User: A lysine on a helix of the target meets an aspartate, a tyrosine and a leucine from my nanobody. The target is a bacterial ubiquitin-like domain-containing protein. What does the site look like?

Target: MPKINVTIIDATGNKEQEAALPDDAPISRIMEVLLPKMKMPLTGPDNEPLSYKFHHKASGRQLKDSQTLSEAGVKEGDVLRLHPEITAG

Starting nanobody: QVQLVESGGGLVQAEGSLRLSCLVSGDVDSDAILGWYRQAPGKQREFVARIDAYGSTEYADSVRGRFTISKDNSKKTLYLQMGSLQPEDTAVYYCRLQGYLSYWGQGTQVTVSS

Reply: That lysine is Lys37, in a helical patch with Ile30, Val33, Leu34 and Met38. Beside it, the target's strand from Gln17 to Pro22 pairs with the nanobody's CDR3 backbone. Nanobody residues Asp29, Asp31 and Arg96 form salt bridges with the target's Lys37, Lys3 and Glu18, respectively. Numbering is sequential, not Kabat or IMGT. All structures and outcomes here are computed, with no experimental check.

User: Each variant edits the parent, the best nanobody so far. What does Gln98Tyr do? This CDR3 glutamine only grazes the target's Asn5 and Ala20.

Reply: Predicted affinity falls. The variant has no reliable placement on the target, so the cause is unclear, though a rigid ring may be hard to fit beside the strand.

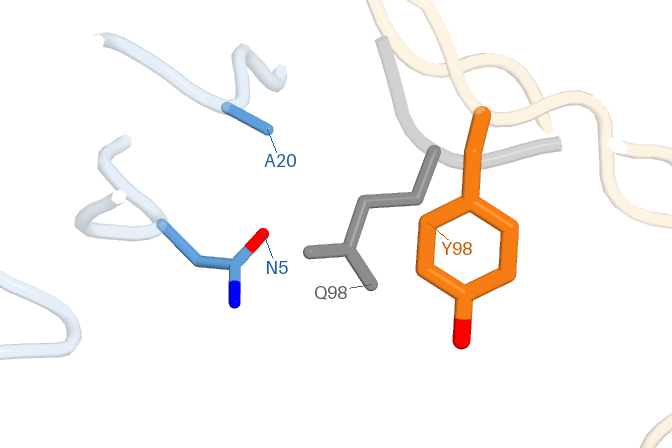
Gln98Tyr near Asn5 and Ala20, with the old side chain gray, the new one orange and target residues blue. Here and below, any dashes link polar atoms that lie close in one sampled model; the text counts only contacts that most of the models share.

User: What about Leu101Lys? The CDR3 leucine rests against the target's Gln17, Lys37 and Met38.

Reply: It brings a large fall in predicted affinity, and no trustworthy binding arrangement emerges. A positive charge probably suits neither the greasy methionine nor the neighboring lysine.

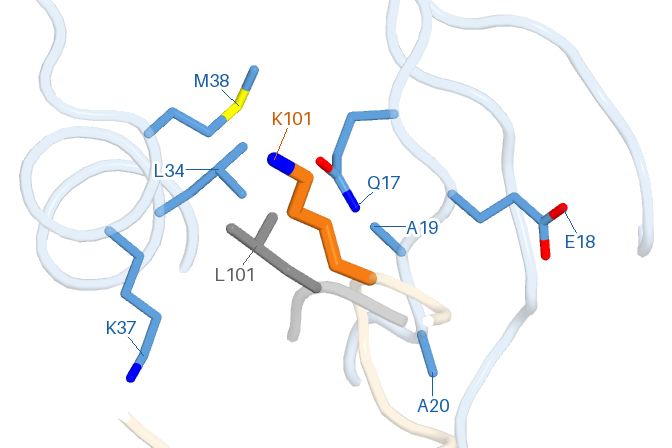
Leu101Lys laid onto the parent's pose, with target residues including Gln17, Lys37 and Met38.

User: And Gly99Ala, where the glycine makes a backbone hydrogen bond with the target's Ala20?

Reply: Predicted affinity rises, and this becomes the parent. Ala99 keeps the bond, while the nanobody's Tyr100 loses its own to Ala20. The contacts don't explain the gain, but alanine is less flexible and may help hold the loop in shape.

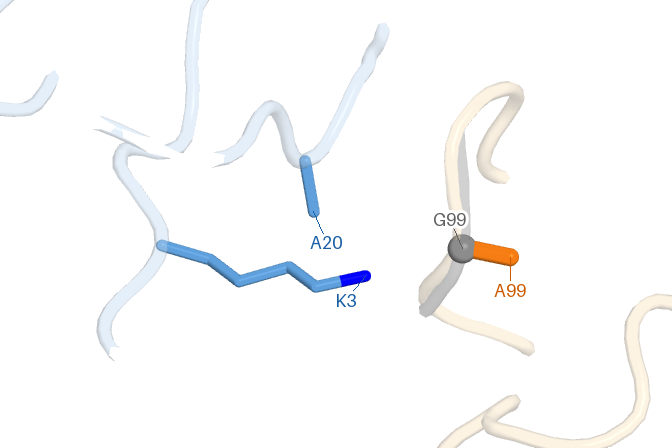
Gly99Ala beside the target's Lys3 and Ala20.

User: Does Ala99Pro change things? The alanine now holds that bond to the target's Ala20.

Reply: Yes, predicted affinity falls. Pro99 only brushes the target's Lys3 and Ala20, and nearby bonds rearrange: the nanobody's Arg96 leaves Glu18 for Asn5, and its Asp31 leaves Lys3 for Lys37. Proline lacks a backbone NH and restricts the chain, which likely disturbs strand pairing.

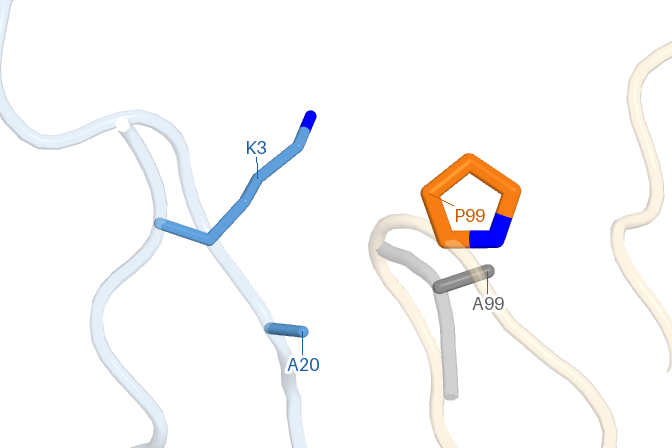
Ala99Pro beside the target's Lys3 and Ala20.

User: In CDR1, Asp29 has the salt bridge with the target's Lys37. How does Asp29Ile fare?

Reply: Predicted affinity falls steeply. The complex is too uncertain to read contacts from, but isoleucine cannot pair with a charge, so losing the bridge is a plausible cause.

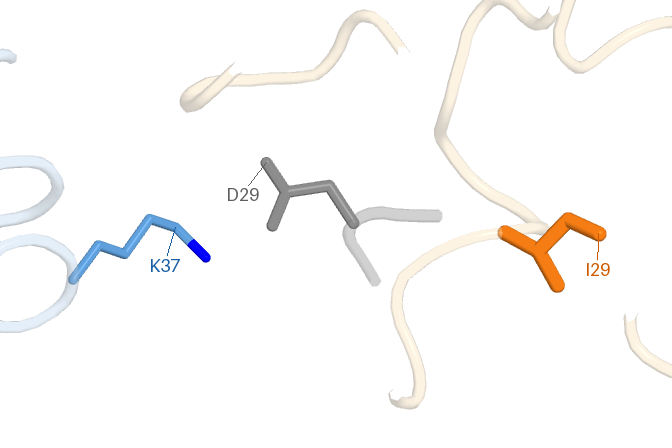
Asp29Ile laid onto the parent's pose, near the target's Lys37.

User: Consider Ser102Lys. The CDR3 serine makes backbone hydrogen bonds with the target's Gln17 and Glu18 and lies against Glu18.

Reply: Predicted affinity holds about level, so the parent stays. Lys102 keeps those contacts, bonds to the target's Asn5 and touches Ala19, and the nanobody's Tyr100 regains its Ala20 bond. However, the nanobody's Asp31, Gln98 and Ala99 lose bonds to Lys3, Asn5 and Ala20. Gains and losses may cancel.

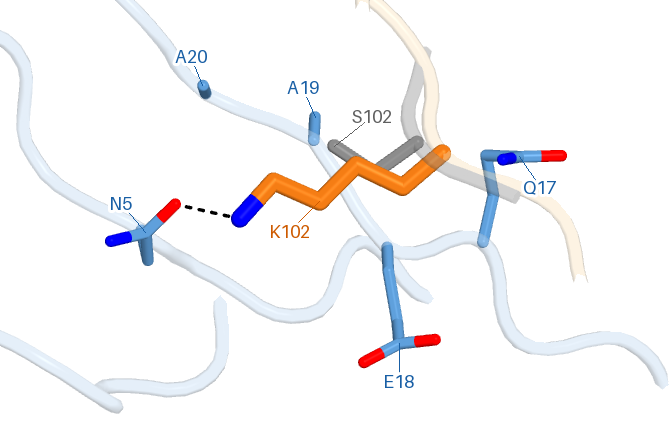
Ser102Lys with the target's Asn5 and Gln17 through Ala20.

User: What happens with Leu101Phe, at the leucine touching the target's Gln17, Lys37 and Met38?

Reply: There is a sharp fall in predicted affinity, with no dependable fit to the target. Phenylalanine is hydrophobic too, so the trouble is probably the size or shape of its flat ring.

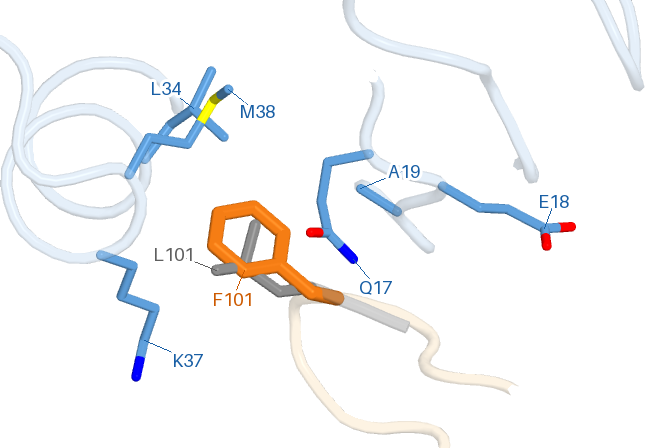
Leu101Phe with target residues including Gln17, Lys37 and Met38.

User: Tyr100 lies among the target's Leu21, Pro22, Ile30, Val33, Leu34 and Lys37. What does Tyr100Gly give?

Reply: Predicted affinity falls a long way, and the nanobody's position becomes uncertain. Glycine has no side chain, so it presumably leaves the hydrophobic pocket between strand and helix empty.

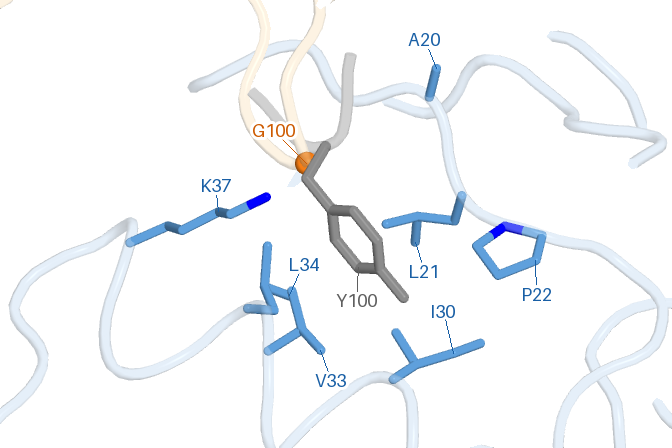
Tyr100Gly with target residues including Leu21, Pro22, Ile30, Val33, Leu34 and Lys37.

User: And Tyr100Trp, in that same pocket?

Reply: Here predicted affinity rises, making this the parent, with Ala99 retained. Trp100 touches the target's Leu21, Pro22, Ile30, Val33 and Lys37, though not Leu34, and restores the backbone bond to Ala20. The broader ring likely covers the hydrophobic surface more fully.

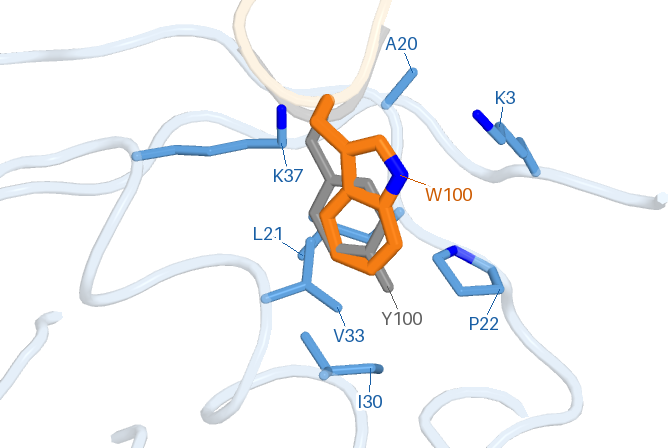
Tyr100Trp with target residues including Ala20, Leu21, Pro22, Ile30, Val33 and Lys37.

User: How does Asp29His do, replacing the partner of the target's Lys37?

Reply: The fall in predicted affinity is large. His29 hardly reaches Lys37, and the salt bridge is gone. Together with the isoleucine variant, this suggests the position needs a negative charge, and polarity alone is not enough.

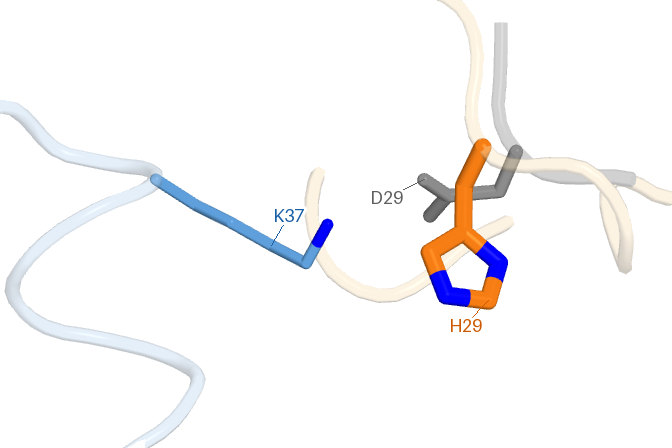
Asp29His near the target's Lys37.

User: CDR1's other bridge runs from Asp31 to the target's Lys3. What about Asp31Tyr?

Reply: Predicted affinity falls, though less than with the edits at 29. Tyr31 finds no lasting contact with the target, so it seems to give up a charge pair for little in return.

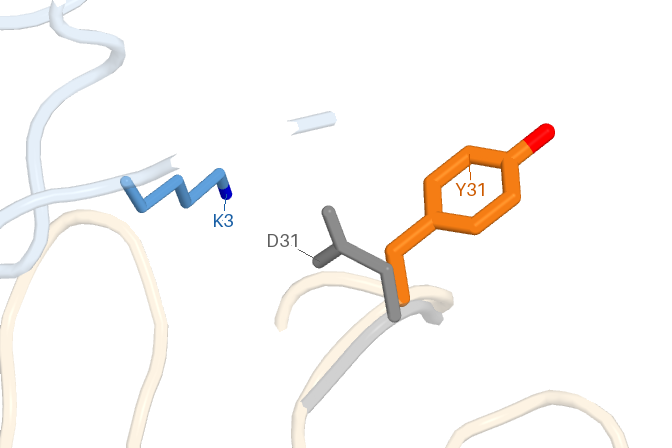
Asp31Tyr near the target's Lys3.

User: What comes of Ser102Tyr, where serine bonds along the target's Gln17 and Glu18?

Reply: Predicted affinity falls heavily. Tyr102 keeps the backbone bonds and reaches the target's Asn5 and Ala20, but the nanobody's Ala99 loses its bond to Ala20, and its framework Trp104 loses one to Glu18. The ring may push the paired strands out of alignment.

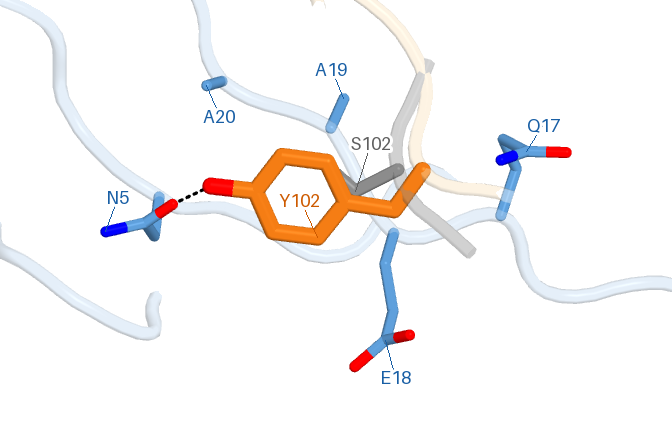
Ser102Tyr with the target's Asn5 and Gln17 through Ala20.

User: And Ser102Gly, removing the side chain that lies against the target's Glu18?

Reply: That variant's predicted affinity falls. The backbone bonds to Gln17 and Glu18 survive, but the packing against Glu18 goes, as does the bond from the nanobody's Ala99 to Ala20. Glycine probably loosens this stretch of the loop.

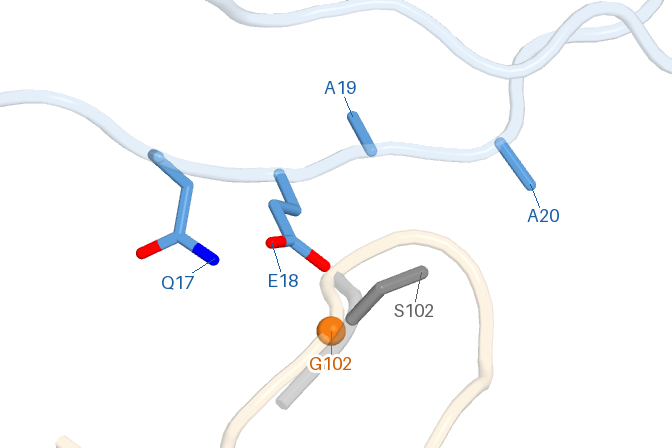
Ser102Gly along the target's Gln17 through Ala20.

User: How about Trp100Ile? The tryptophan spans the target's pocket from Leu21 and Pro22 to the helix.

Reply: A steep fall in predicted affinity follows. Ile100 keeps the backbone bond to the target's Ala20 and touches Val33 and Lys37, but misses Leu21, Pro22 and Ile30. It is apparently too short to fill the pocket.

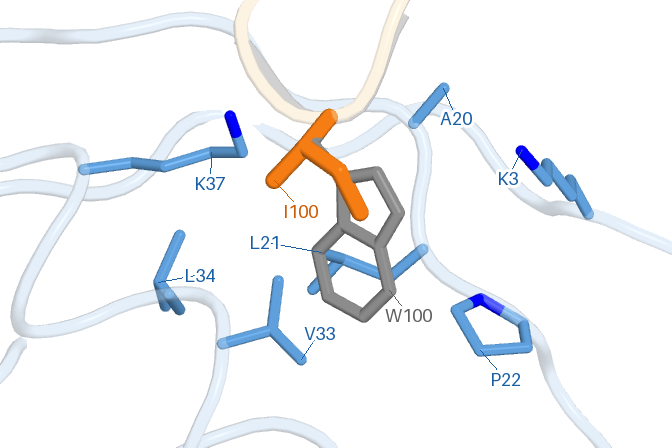
Trp100Ile with target residues including Leu21, Pro22, Val33 and Lys37.

User: What does Leu101Val do to the leucine's place among the target's Gln17, Lys37 and Met38?

Reply: Predicted affinity falls sharply. Val101 still touches Gln17 and Lys37 but no longer Met38, and the nanobody's Trp100 loses its Ala20 bond. Given the lysine and phenylalanine results, this spot appears to need leucine's shape as well as its hydrophobicity.

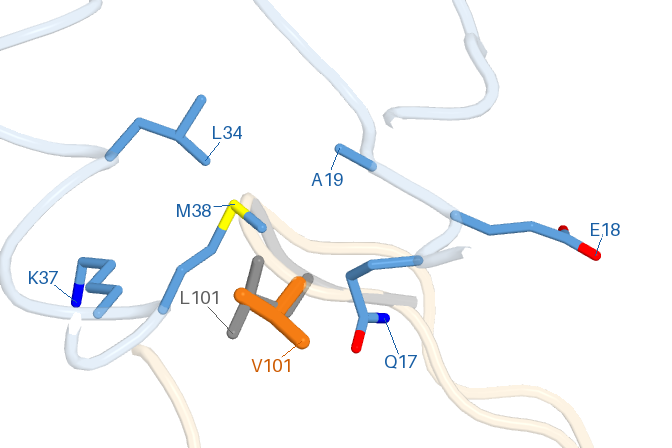
Leu101Val with target residues including Gln17, Lys37 and Met38.

User: And Ser102Arg, again at the serine beside the target's Gln17 and Glu18?

Reply: It causes a large fall in predicted affinity. Arg102 keeps the serine's contacts and bonds to the target's Asn5, while the nanobody's Asp31 and Ala99 lose their links to Lys3 and Ala20. Lysine loses those too without a net cost, so the contacts don't explain the difference. Arginine's bulkier tip may fit less easily.

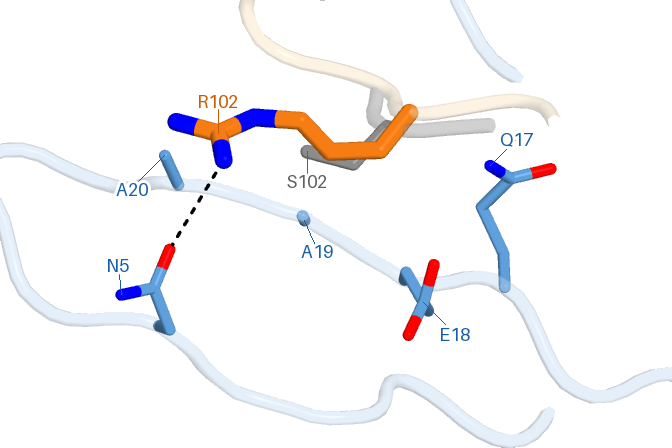
Ser102Arg with the target's Asn5 and Gln17 through Ala20.

User: At the end of CDR3, Tyr103 just skims the target's Gln17. What does Tyr103His do?

Reply: Predicted affinity is essentially unchanged, and the parent is kept. His103 makes no persistent target contact. The nanobody's Gln98 settles against the target's Ala20, while Trp100 loses its bond there. The tyrosine probably contributes little directly.

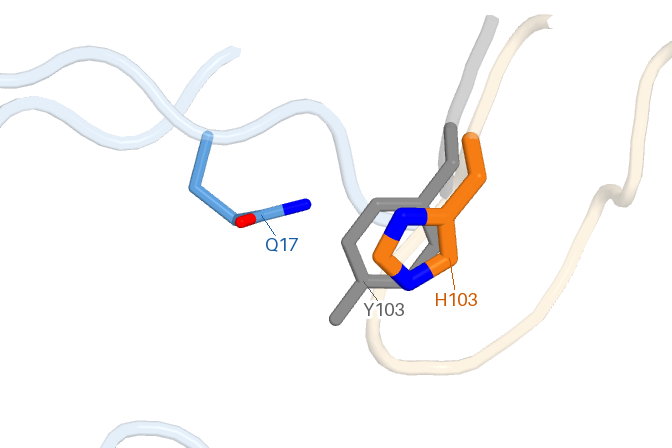
Tyr103His near the target's Gln17.

User: And Tyr103Asn, replacing that same light touch on the target's Gln17?

Reply: Predicted affinity rises, so this is the new parent. Asn103 has no stable contact with the target, and the nanobody's Trp100 loses its Ala20 bond while its Leu101 loses touch with Met38. The contacts don't account for the gain; a smaller side chain might let the loop settle more comfortably.

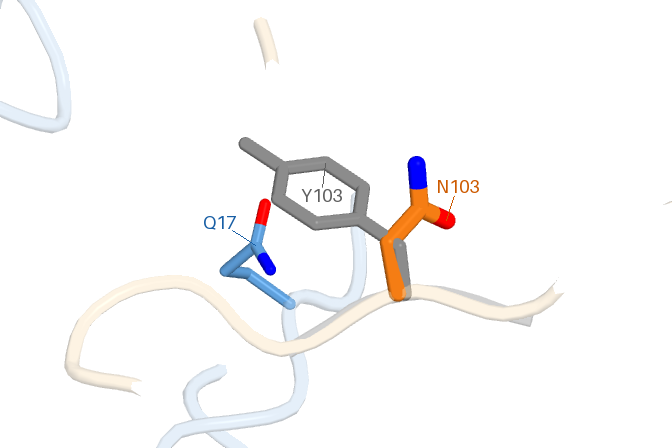
Tyr103Asn near the target's Gln17.

User: How does Asp31Tyr fare on this parent, where the aspartate still pairs with the target's Lys3?

Reply: Once more, predicted affinity falls. Tyr31 again stays largely clear of the target. The same result in two backgrounds supports the idea that this salt bridge helps.

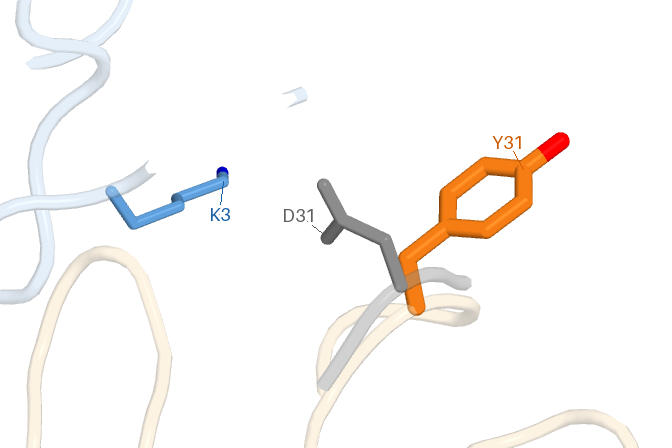
Asp31Tyr in the Asn103 parent, near the target's Lys3.

User: Which design comes out best overall?

Reply: The one carrying Gly99Ala + Tyr100Trp + Tyr103Asn. Its predicted affinity is far above the start's, and its interface is modelled with confidence.

Final nanobody: QVQLVESGGGLVQAEGSLRLSCLVSGDVDSDAILGWYRQAPGKQREFVARIDAYGSTEYADSVRGRFTISKDNSKKTLYLQMGSLQPEDTAVYYCRLQAWLSNWGQGTQVTVSS

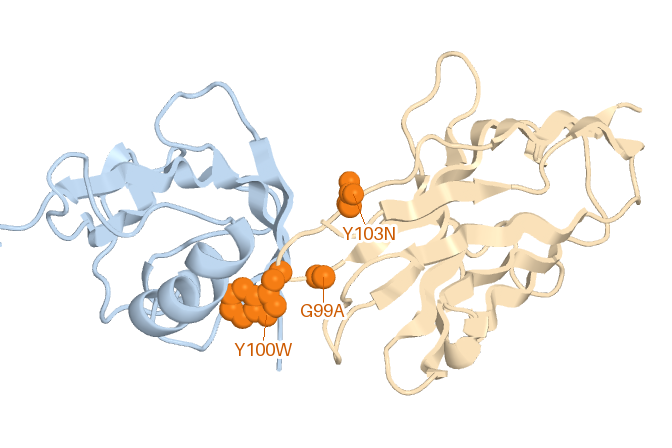
The whole final complex, with the target pale blue, the nanobody pale orange and the side chains that differ from the start as orange spheres.

User: So what does this target want from a binder?

Reply: The predictions favor a CDR3 that pairs with the target's strand from Gln17 to Ala20 and fills the hydrophobic space beside the helix. Binder position 100 wants a large aromatic, with tryptophan ahead of tyrosine, to reach the target's Leu21, Pro22, Ile30, Val33, Leu34 and Lys37. Position 101 favors leucine against Gln17 and Lys37.

Along the binder's paired backbone, alanine does best at 99, and serine suits 102, with lysine tolerated. Glutamine is preferred to tyrosine at 98, and asparagine is favored at 103 for reasons the contacts don't reveal.

Around this core, the predictions favor aspartates at binder positions 29 and 31, facing the target's Lys37 and Lys3, with 29 the more sensitive. The binder's Arg96 and Trp104 also engage the target's Glu18, though neither is varied here.

The modelled results argue against removing either aspartate, shrinking the ring at 100, or putting lysine, phenylalanine or valine at 101. They also disfavor proline at 99 and glycine, tyrosine or arginine at 102.